Target, a dinitrogenase iron-molybdenum cofactor biosynthesis domain-containing protein from Campylobacterota: MIIVFPTTKDEGLGAKRGAHFGKANYYTVITVEDSVVKDVAIHKNPGHVTGACSDAVNNIQSLGADVLIVGGIGGEPLKKFLAIGIDVYFDDKNEILEDSLRAFLAGNVAKINPNHTCSHK

Starting binder, a nanobody (VHH) of 124 residues: EVQLVESGGGVVQPGGSLRLSCAASGFTISIVYMYWYRQAAGIERELIASISMSGRTDYVDSVKGRFTISRDNSENTMYLQMNSLRAEDTGLYYCAATRSVFPSPDSESELDYWGQGTLVTVSS

Predicted structure:
Amino acid sequence: MIIVFPTTKDEGLGAKRGAHFGKANYYTVITVEDSVVKDVAIHKNPGHVTGACSDAVNNIQSLGADVLIVGGIGGEPLKKFLAIGIDVYFDDKNEILEDSLRAFLAGNVAKINPNHTCSHK
Amino acid sequence: EVQLVESGGGVVQPGGSLRLSCAASGFTISIVYMYWYRQAAGIERELIASISMSGRTDYVDSVKGRFTISRDNSENTMYLQMNSLRAEDTGLYYCAATRSVFPSPDSESELDYWGQGTLVTVSS
Repeated sequence: MIIVFPTTKDEGLGAKRGAHFGKANYYTVITVEDSVVKDVAIHKNPGHVTGACSDAVNNIQSLGADVLIVGGIGGEPLKKFLAIGIDVYFDDKNEILEDSLRAFLAGNVAKINPNHTCSHK
Repeated sequence: EVQLVESGGGVVQPGGSLRLSCAASGFTISIVYMYWYRQAAGIERELIASISMSGRTDYVDSVKGRFTISRDNSENTMYLQMNSLRAEDTGLYYCAATRSVFPSPDSESELDYWGQGTLVTVSS
């Protein structure tokens, strides 16, 4: 499973998640199998130049993402992610990636559904 | 091949300091939880310090304020700085690691990797 976090710094699992998936300075890409971290790769966000949600969606797809974990996302990019098979999760409680990853793997982070975007913890 | 190799043990007087190193090969230390254990003669091996994947540290009360765990990701090495050493700190010091996101350091069998140990002797 490939999990992508938008992050503000190049700090691996110690990084803080960025608020907006398309404006973060980095994407931190974590490969996990059976609750074991296999790899951590950090990519500069080539599309943090303003204007294009489509570019941000395509950039994250090119990283091989199965899952995107964010602190916030709009309805239009959410629909685009789901259309290309990327599941989007919302975590506003765990700022540090290690904590957010652990919460996600424990089933404590809610998946965002386009038809039900406002009802989660 | 994965290896953990401790070094820096030696003989030191009470109140002295030592710095232990745990050099890792075959994996990147930033993707594991790492630990220091110690074993005095005739006593079960005990966990004394931990460092998480994000760099968060924890200590048992007997070493808190005297020992500092740290790591250098560029050198792929974990350290234990030991200050104000006491006779009861004498023992074999081991480093250990796990790649699990849900670590259980109270169960030594759940740790994936162990070093061979380095001897610390605190005597006058």

The site on the target combined a helix carrying E98, D99, L101, R102, L105 and A106 with the strand residues V36, V37 and V40 and the loop residues L13, G14, S35 and I96. Numbering runs sequentially along each chain and follows no antibody scheme. All structures and changes in binding described here were computed, and none was measured.

In the starting binder, CDR1 placed I31 against target V37 and V40, while Y33 hydrogen-bonded to target E98 and R102. In CDR2, S52, M53 and S54 gathered around target E98, and R56 paired with target D99. In CDR3, R99 lay against target V36, and V101 and F102 met target S35 and the helix. Each mutant was made from, and compared with, the best design so far, called the template.

S54K in the binder's CDR2 was predicted to diminish binding sharply. The serine had rested against target E98 and made both backbone and side-chain hydrogen bonds with it. With lysine, the binder could no longer be placed reliably on the target. A positive charge might seem a natural partner for glutamate, but the long side chain probably could not fit where a small hydroxyl had bonded at close range. The template kept S54.

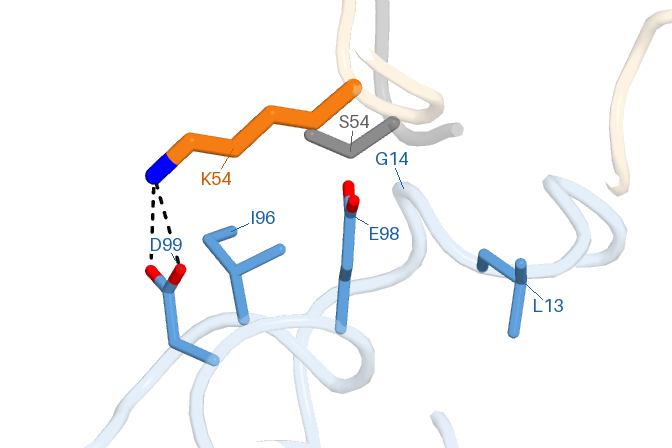
Binder substitution S54K, with the old side chain in gray, the new one in orange, and target L13, G14, I96, E98 and D99 in blue. Throughout, dashed lines are the polar contacts of just the one model drawn; the description keeps to bonds found in a majority of the models.

R99N in the binder's CDR3 left predicted binding essentially unchanged. The arginine had leaned on target V36, with its charge close to the equally positive target K38. Asparagine kept the V36 contact, removed that pairing of like charges, and hydrogen-bonded to the backbone of target V37 through both its own backbone and its side chain. Elsewhere, binder M53 lost its backbone hydrogen bond to target E98. The gains and losses may have cancelled, and the substitution was not carried forward.

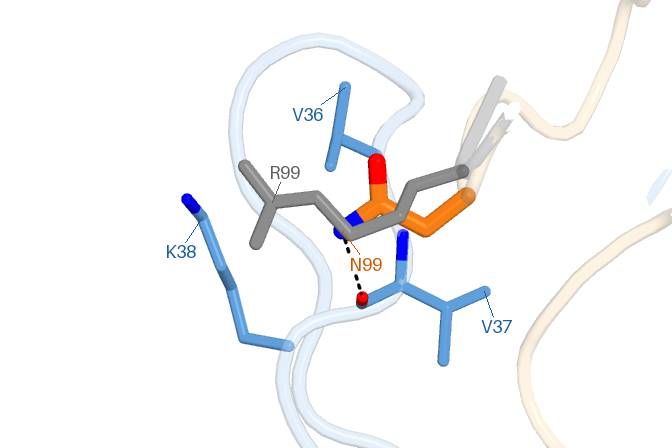
Binder substitution R99N beside target V36, V37 and K38.

A mutant combining Y33I, S54P, R99K and S100R in the binder had far lower predicted affinity. No dependable bound arrangement emerged, so only the old contacts could be read. Binder Y33 had bonded to target E98 and R102, S54 had bonded to target E98, R99 had lain on target V36, and S100 had just grazed target S35. Proline has neither a hydroxyl nor a backbone NH, which made S54P a plausible cause, but the four substitutions could not be separated. The template stayed as it was.

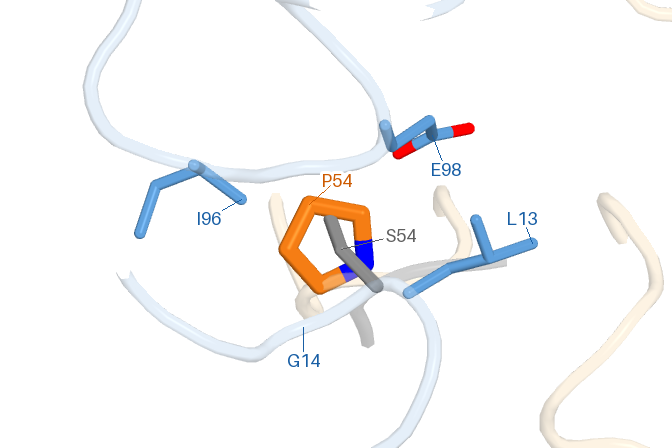
Binder substitution S54P with target L13, G14, I96 and E98.

With R56S in the binder's CDR2, predicted binding was weaker. The arginine had formed a salt bridge with target D99, although it also sat near the positive target R102. The much shorter serine made no lasting contact with the target. This suggested that the salt bridge was worth more than any repulsion cost, and R56 was retained.

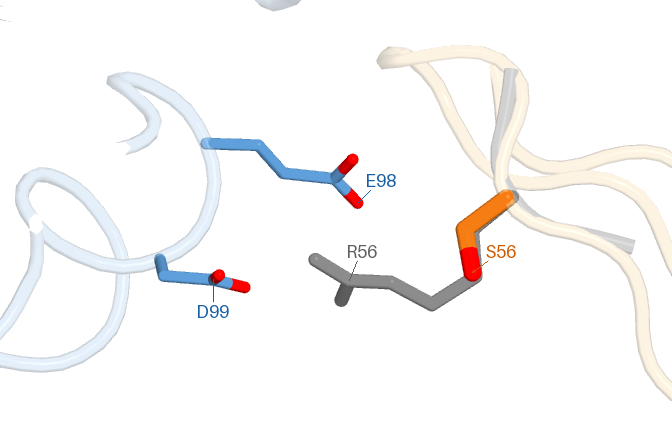
Binder substitution R56S near target E98 and D99.

The binder substitutions M53Y, R56E, R99Q and V101I together were predicted to diminish binding greatly. In the template, M53 had nestled against target L13, V37 and E98, R56 had paired with target D99, R99 had touched target V36, and V101 had linked target S35 to the helix at R102 and L105. The mutant had no convincing position on the target. Glutamate at binder position 56 would have faced an acidic partner, and the larger residues at 53 and 101 might have crowded their sites, but no single substitution could be blamed. None was kept.

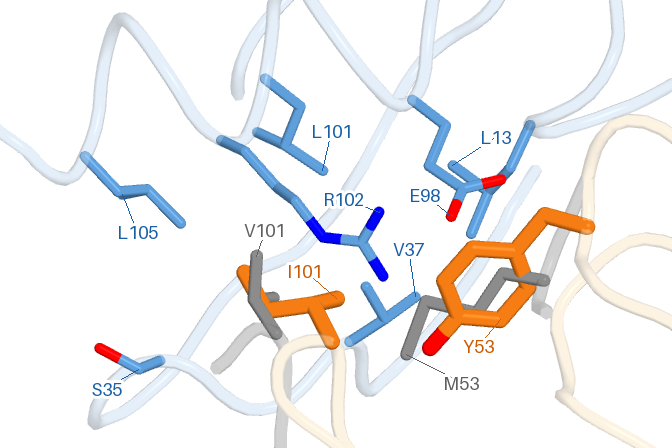
Binder substitutions V101I and M53Y among target L13, S35, V37, E98, L101, R102 and L105.

Predicted affinity was much lower with F102E in the binder's CDR3. The phenylalanine ring had covered target S35, R102, L105 and A106, and without it the modelled complex had no well-defined arrangement. Glutamate could in principle have paired with target R102. This patch, however, probably needed a broad nonpolar surface against the leucine, the alanine and the aliphatic stem of the arginine. The template kept F102.

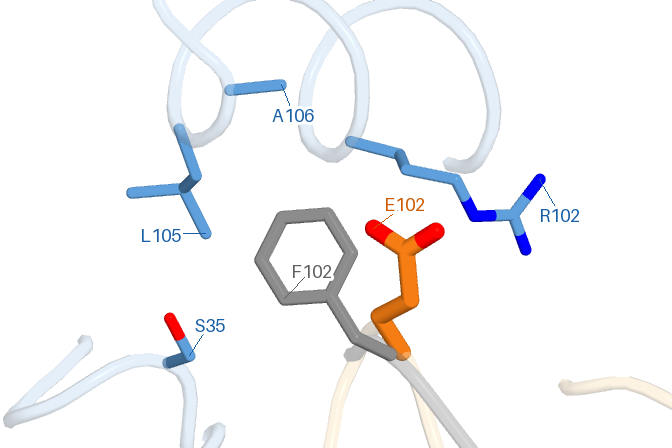
Binder substitution F102E with target S35, R102, L105 and A106.

S54H in the binder made predicted binding far weaker. As with lysine, the serine's close hydrogen bonding to target E98 gave way to a complex that could not be modelled with confidence. Histidine can donate hydrogen bonds, but its ring is much bulkier than a hydroxyl. Both single substitutions pointed to a position with room only for a small side chain, and S54 stayed.

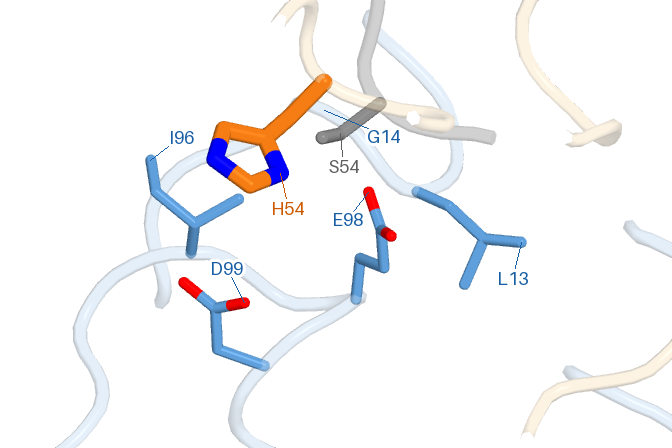
Binder substitution S54H with target L13, G14, I96, E98 and D99.

M53F in the binder's CDR2 was predicted to boost binding. Phenylalanine lay against the same target residues as methionine had: L13, V37 and E98. The backbone hydrogen bond from this position to target E98 disappeared, as did the bonds from binder Y33 to target E98 and R102, while binder R56 was no longer close to the like charge of target R102. The rigid ring probably filled the nonpolar patch at L13 and V37 well enough to outweigh the lost bonds, perhaps helped by the reduced repulsion. The M53F mutant became the template.

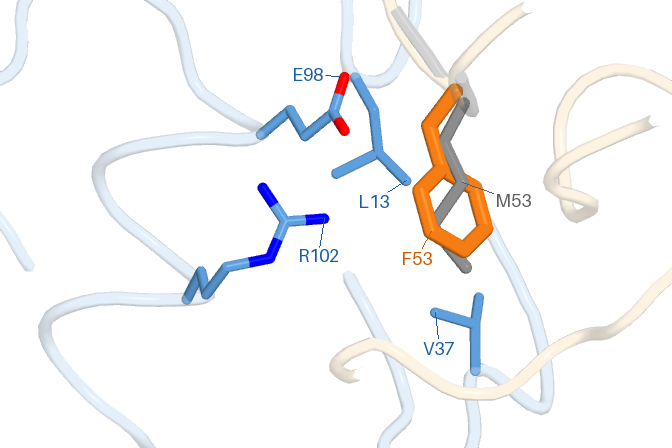
Binder substitution M53F with target L13, V37, E98 and R102.

On this template, Y33I in the binder's CDR1 gave higher predicted affinity. The tyrosine, now without its hydrogen bonds, had only brushed target E98, and the isoleucine only brushed target R102. Binder V101 also lost a contact with target L101. These contacts did not explain the gain, though a large polar ring with no bonding partner may have been a burden there. Y33I was carried forward alongside M53F. Its earlier appearance in a mutant with much weaker predicted binding showed how little a combination can say about one of its members.

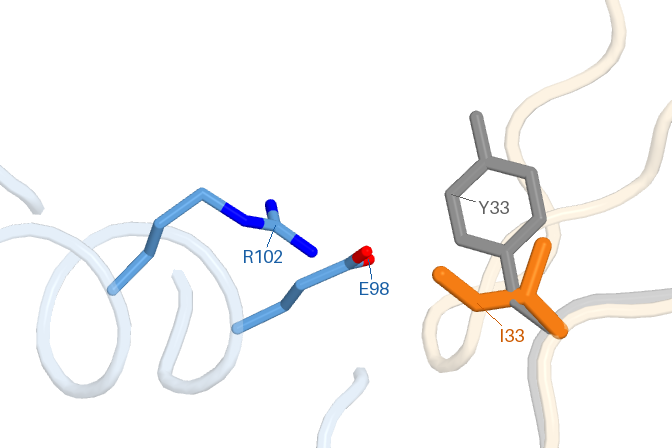
Binder substitution Y33I near target E98 and R102.

E110D in the binder's CDR3 made no appreciable difference to predicted binding. Neither the glutamate nor the shorter aspartate held a persistent contact with the target. A neutral result was consistent with a substitution that preserved charge outside the interface, and the template kept E110.

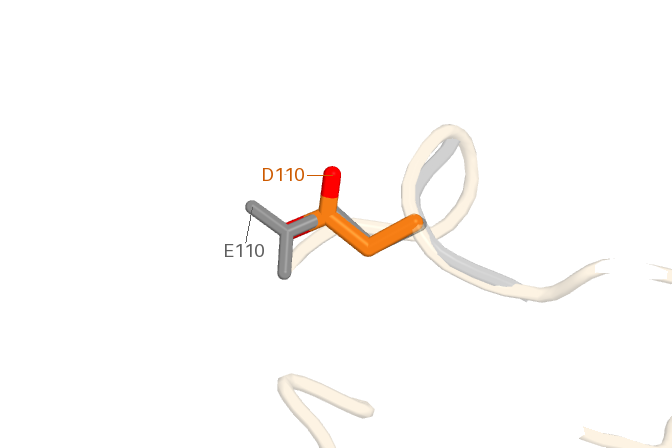
Binder substitution E110D, with no target residue near enough to be drawn.

Predicted binding was stronger when R99Y, S100R, S104N and L111M were made together in the binder's CDR3. In the template, R99 lay on target V36 and by now shared a backbone hydrogen bond with target V37. Tyrosine kept that bond and moved its packing to V37. Binder R100 lightly touched target S35 and V36, where the serine had grazed only S35, and binder positions 104 and 111 had no stable target contact before or after.

Elsewhere, binder F53 gained a backbone hydrogen bond to target E98, and binder F102 lost its contact with target A106. The aromatic ring against the strand was a likely contributor, although this mutant did not isolate it. All four substitutions entered the template.

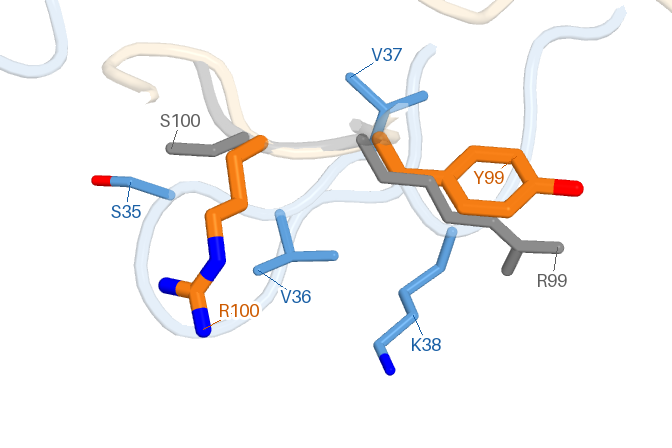
Binder substitutions R99Y and S100R along target S35, V36, V37 and K38.

V101D in the binder's CDR3 was predicted to diminish binding severely. The valine had fitted against target S35, R102 and L105, while its backbone hydrogen-bonded to the backbone of S35 and to R102. The aspartate mutant found no reliable placement. Although similar in size, aspartate would have brought a charge into a largely nonpolar recess, and the nearby target arginine apparently could not repay the cost of stripping away its water. V101 was retained.

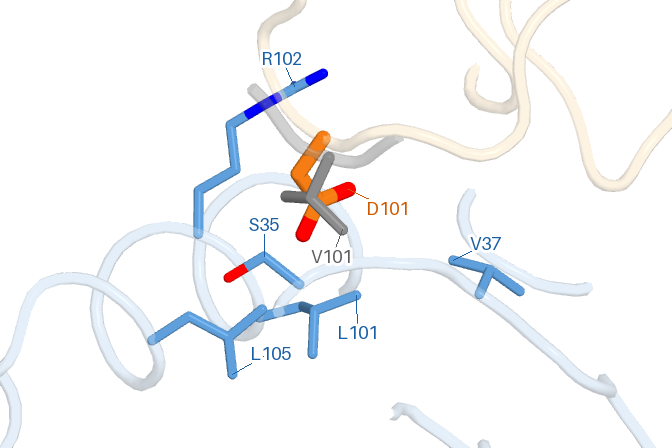
Binder substitution V101D, laid onto the template's pose, with target S35, V37, L101, R102 and L105.

The reversion I33Y in the binder lowered predicted affinity. Isoleucine had made glancing contact with target R102, and the restored tyrosine skimmed target E98 and R102 without recovering its original hydrogen bonds. Binder V101 regained its contact with target L101, but binder F53 lost its backbone bond to target E98. The larger residue may have disturbed the seating of CDR2. Isoleucine had now been favored over tyrosine in two backgrounds that contained F53, and it stayed in the template.

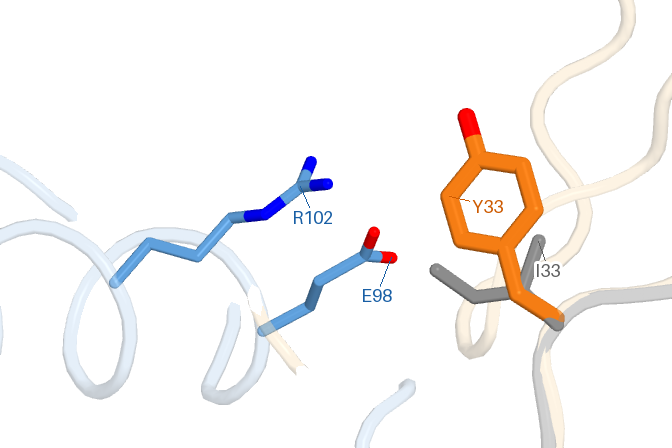
Binder substitution I33Y near target E98 and R102.

With V101H in the binder, predicted binding was far weaker. In place of the valine's snug fit against target S35, R102 and L105, there was no trustworthy model of the bound state. Histidine is larger and more polar, and it probably could not occupy the recess while preserving the backbone hydrogen bonds. Together with the aspartate result, this suggested a need for a compact nonpolar side chain. The template was unchanged.

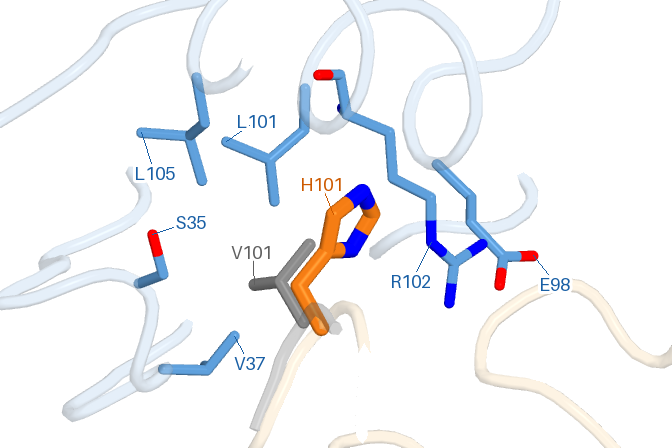
Binder substitution V101H, laid onto the template's pose, with target S35, V37, E98, L101, R102 and L105.

Y99V in the binder's CDR3 gave much lower predicted affinity. Valine preserved the backbone hydrogen bond with target V37, but its side chain rested on target V36, whereas the tyrosine had covered V37. Binder F53 again lost its backbone bond to target E98. This single substitution showed that the tyrosine mattered to the prediction in this template. Hydrophobic character alone seemed insufficient, and the ring's reach toward V37, which binder F53 also touched, may have helped to seat both loops. Y99 was kept.

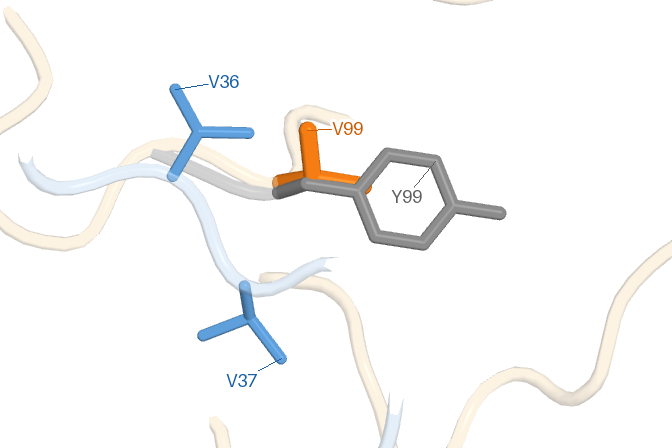
Binder substitution Y99V beside target V36 and V37.

Combining I33Y, R56S, Y99H and S107D in the binder was predicted to diminish binding by a wide margin. Y33 made only faint contact with target E98 and R102, and S56 gave up the salt bridge to target D99. H99 kept the backbone pairing with target V37 and added a side-chain bond to that backbone, but its packing shifted to target V36. Binder position 107 had no lasting target contact in either form, and binder F102 regained target A106. I33Y and R56S had each weakened predicted binding alone, so several losses probably accumulated, in unknown shares. The mutant was set aside.

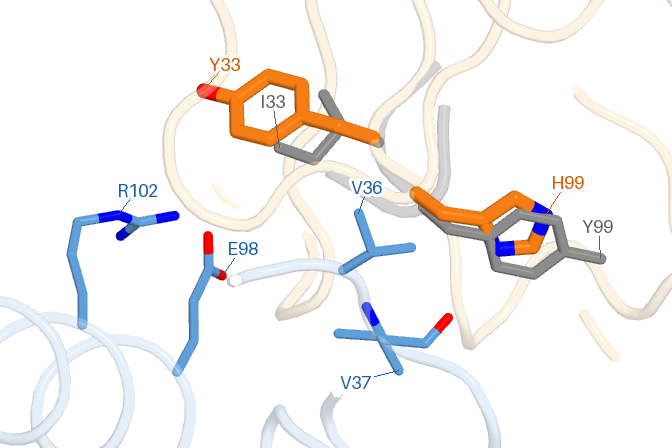
Binder substitutions Y99H and I33Y with target V36, V37, E98 and R102.

The best design overall carried Y33I, M53F, R99Y, S100R, S104N and L111M. Its predicted binding was far stronger than that of the starting nanobody, and its interface was modelled with confidence.

Final binder: EVQLVESGGGVVQPGGSLRLSCAASGFTISIVIMYWYRQAAGIERELIASISFSGRTDYVDSVKGRFTISRDNSENTMYLQMNSLRAEDTGLYYCAATYRVFPNPDSESEMDYWGQGTLVTVSS

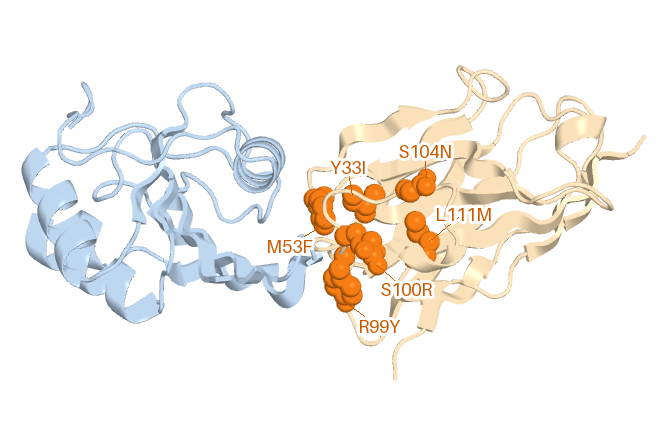
The whole final complex, with the target in pale blue, the binder in pale orange, and side chains that differ from the start as orange spheres.

The predictions favored a binder that held the target's acidic pair with CDR2 and covered the neighboring nonpolar surface with both CDR2 and CDR3. Target E98 was served by the small hydrogen-bonding side chains of binder S52 and S54, and target D99 by the long, positive binder R56. Aromatic rings did best at binder position 53, against target L13 and V37, and at binder position 99, where the backbone also paired with target V37. The surface formed by target S35, R102 and L105 suited a compact nonpolar residue at binder position 101 and a phenyl ring at 102. In CDR1, I31 covered target V40, and isoleucine was preferred to tyrosine at position 33 once F53 was present.

The predictions argued against bulk at binder position 54, loss of the salt bridge at 56, a short side chain in place of the tyrosine at 99, and charged or polar replacements for the nonpolar residues at 101 and 102. A nearby opposite charge on the target did not rescue substitutions that gave up a close fit, and additional hydrogen bonds did not by themselves raise predicted affinity.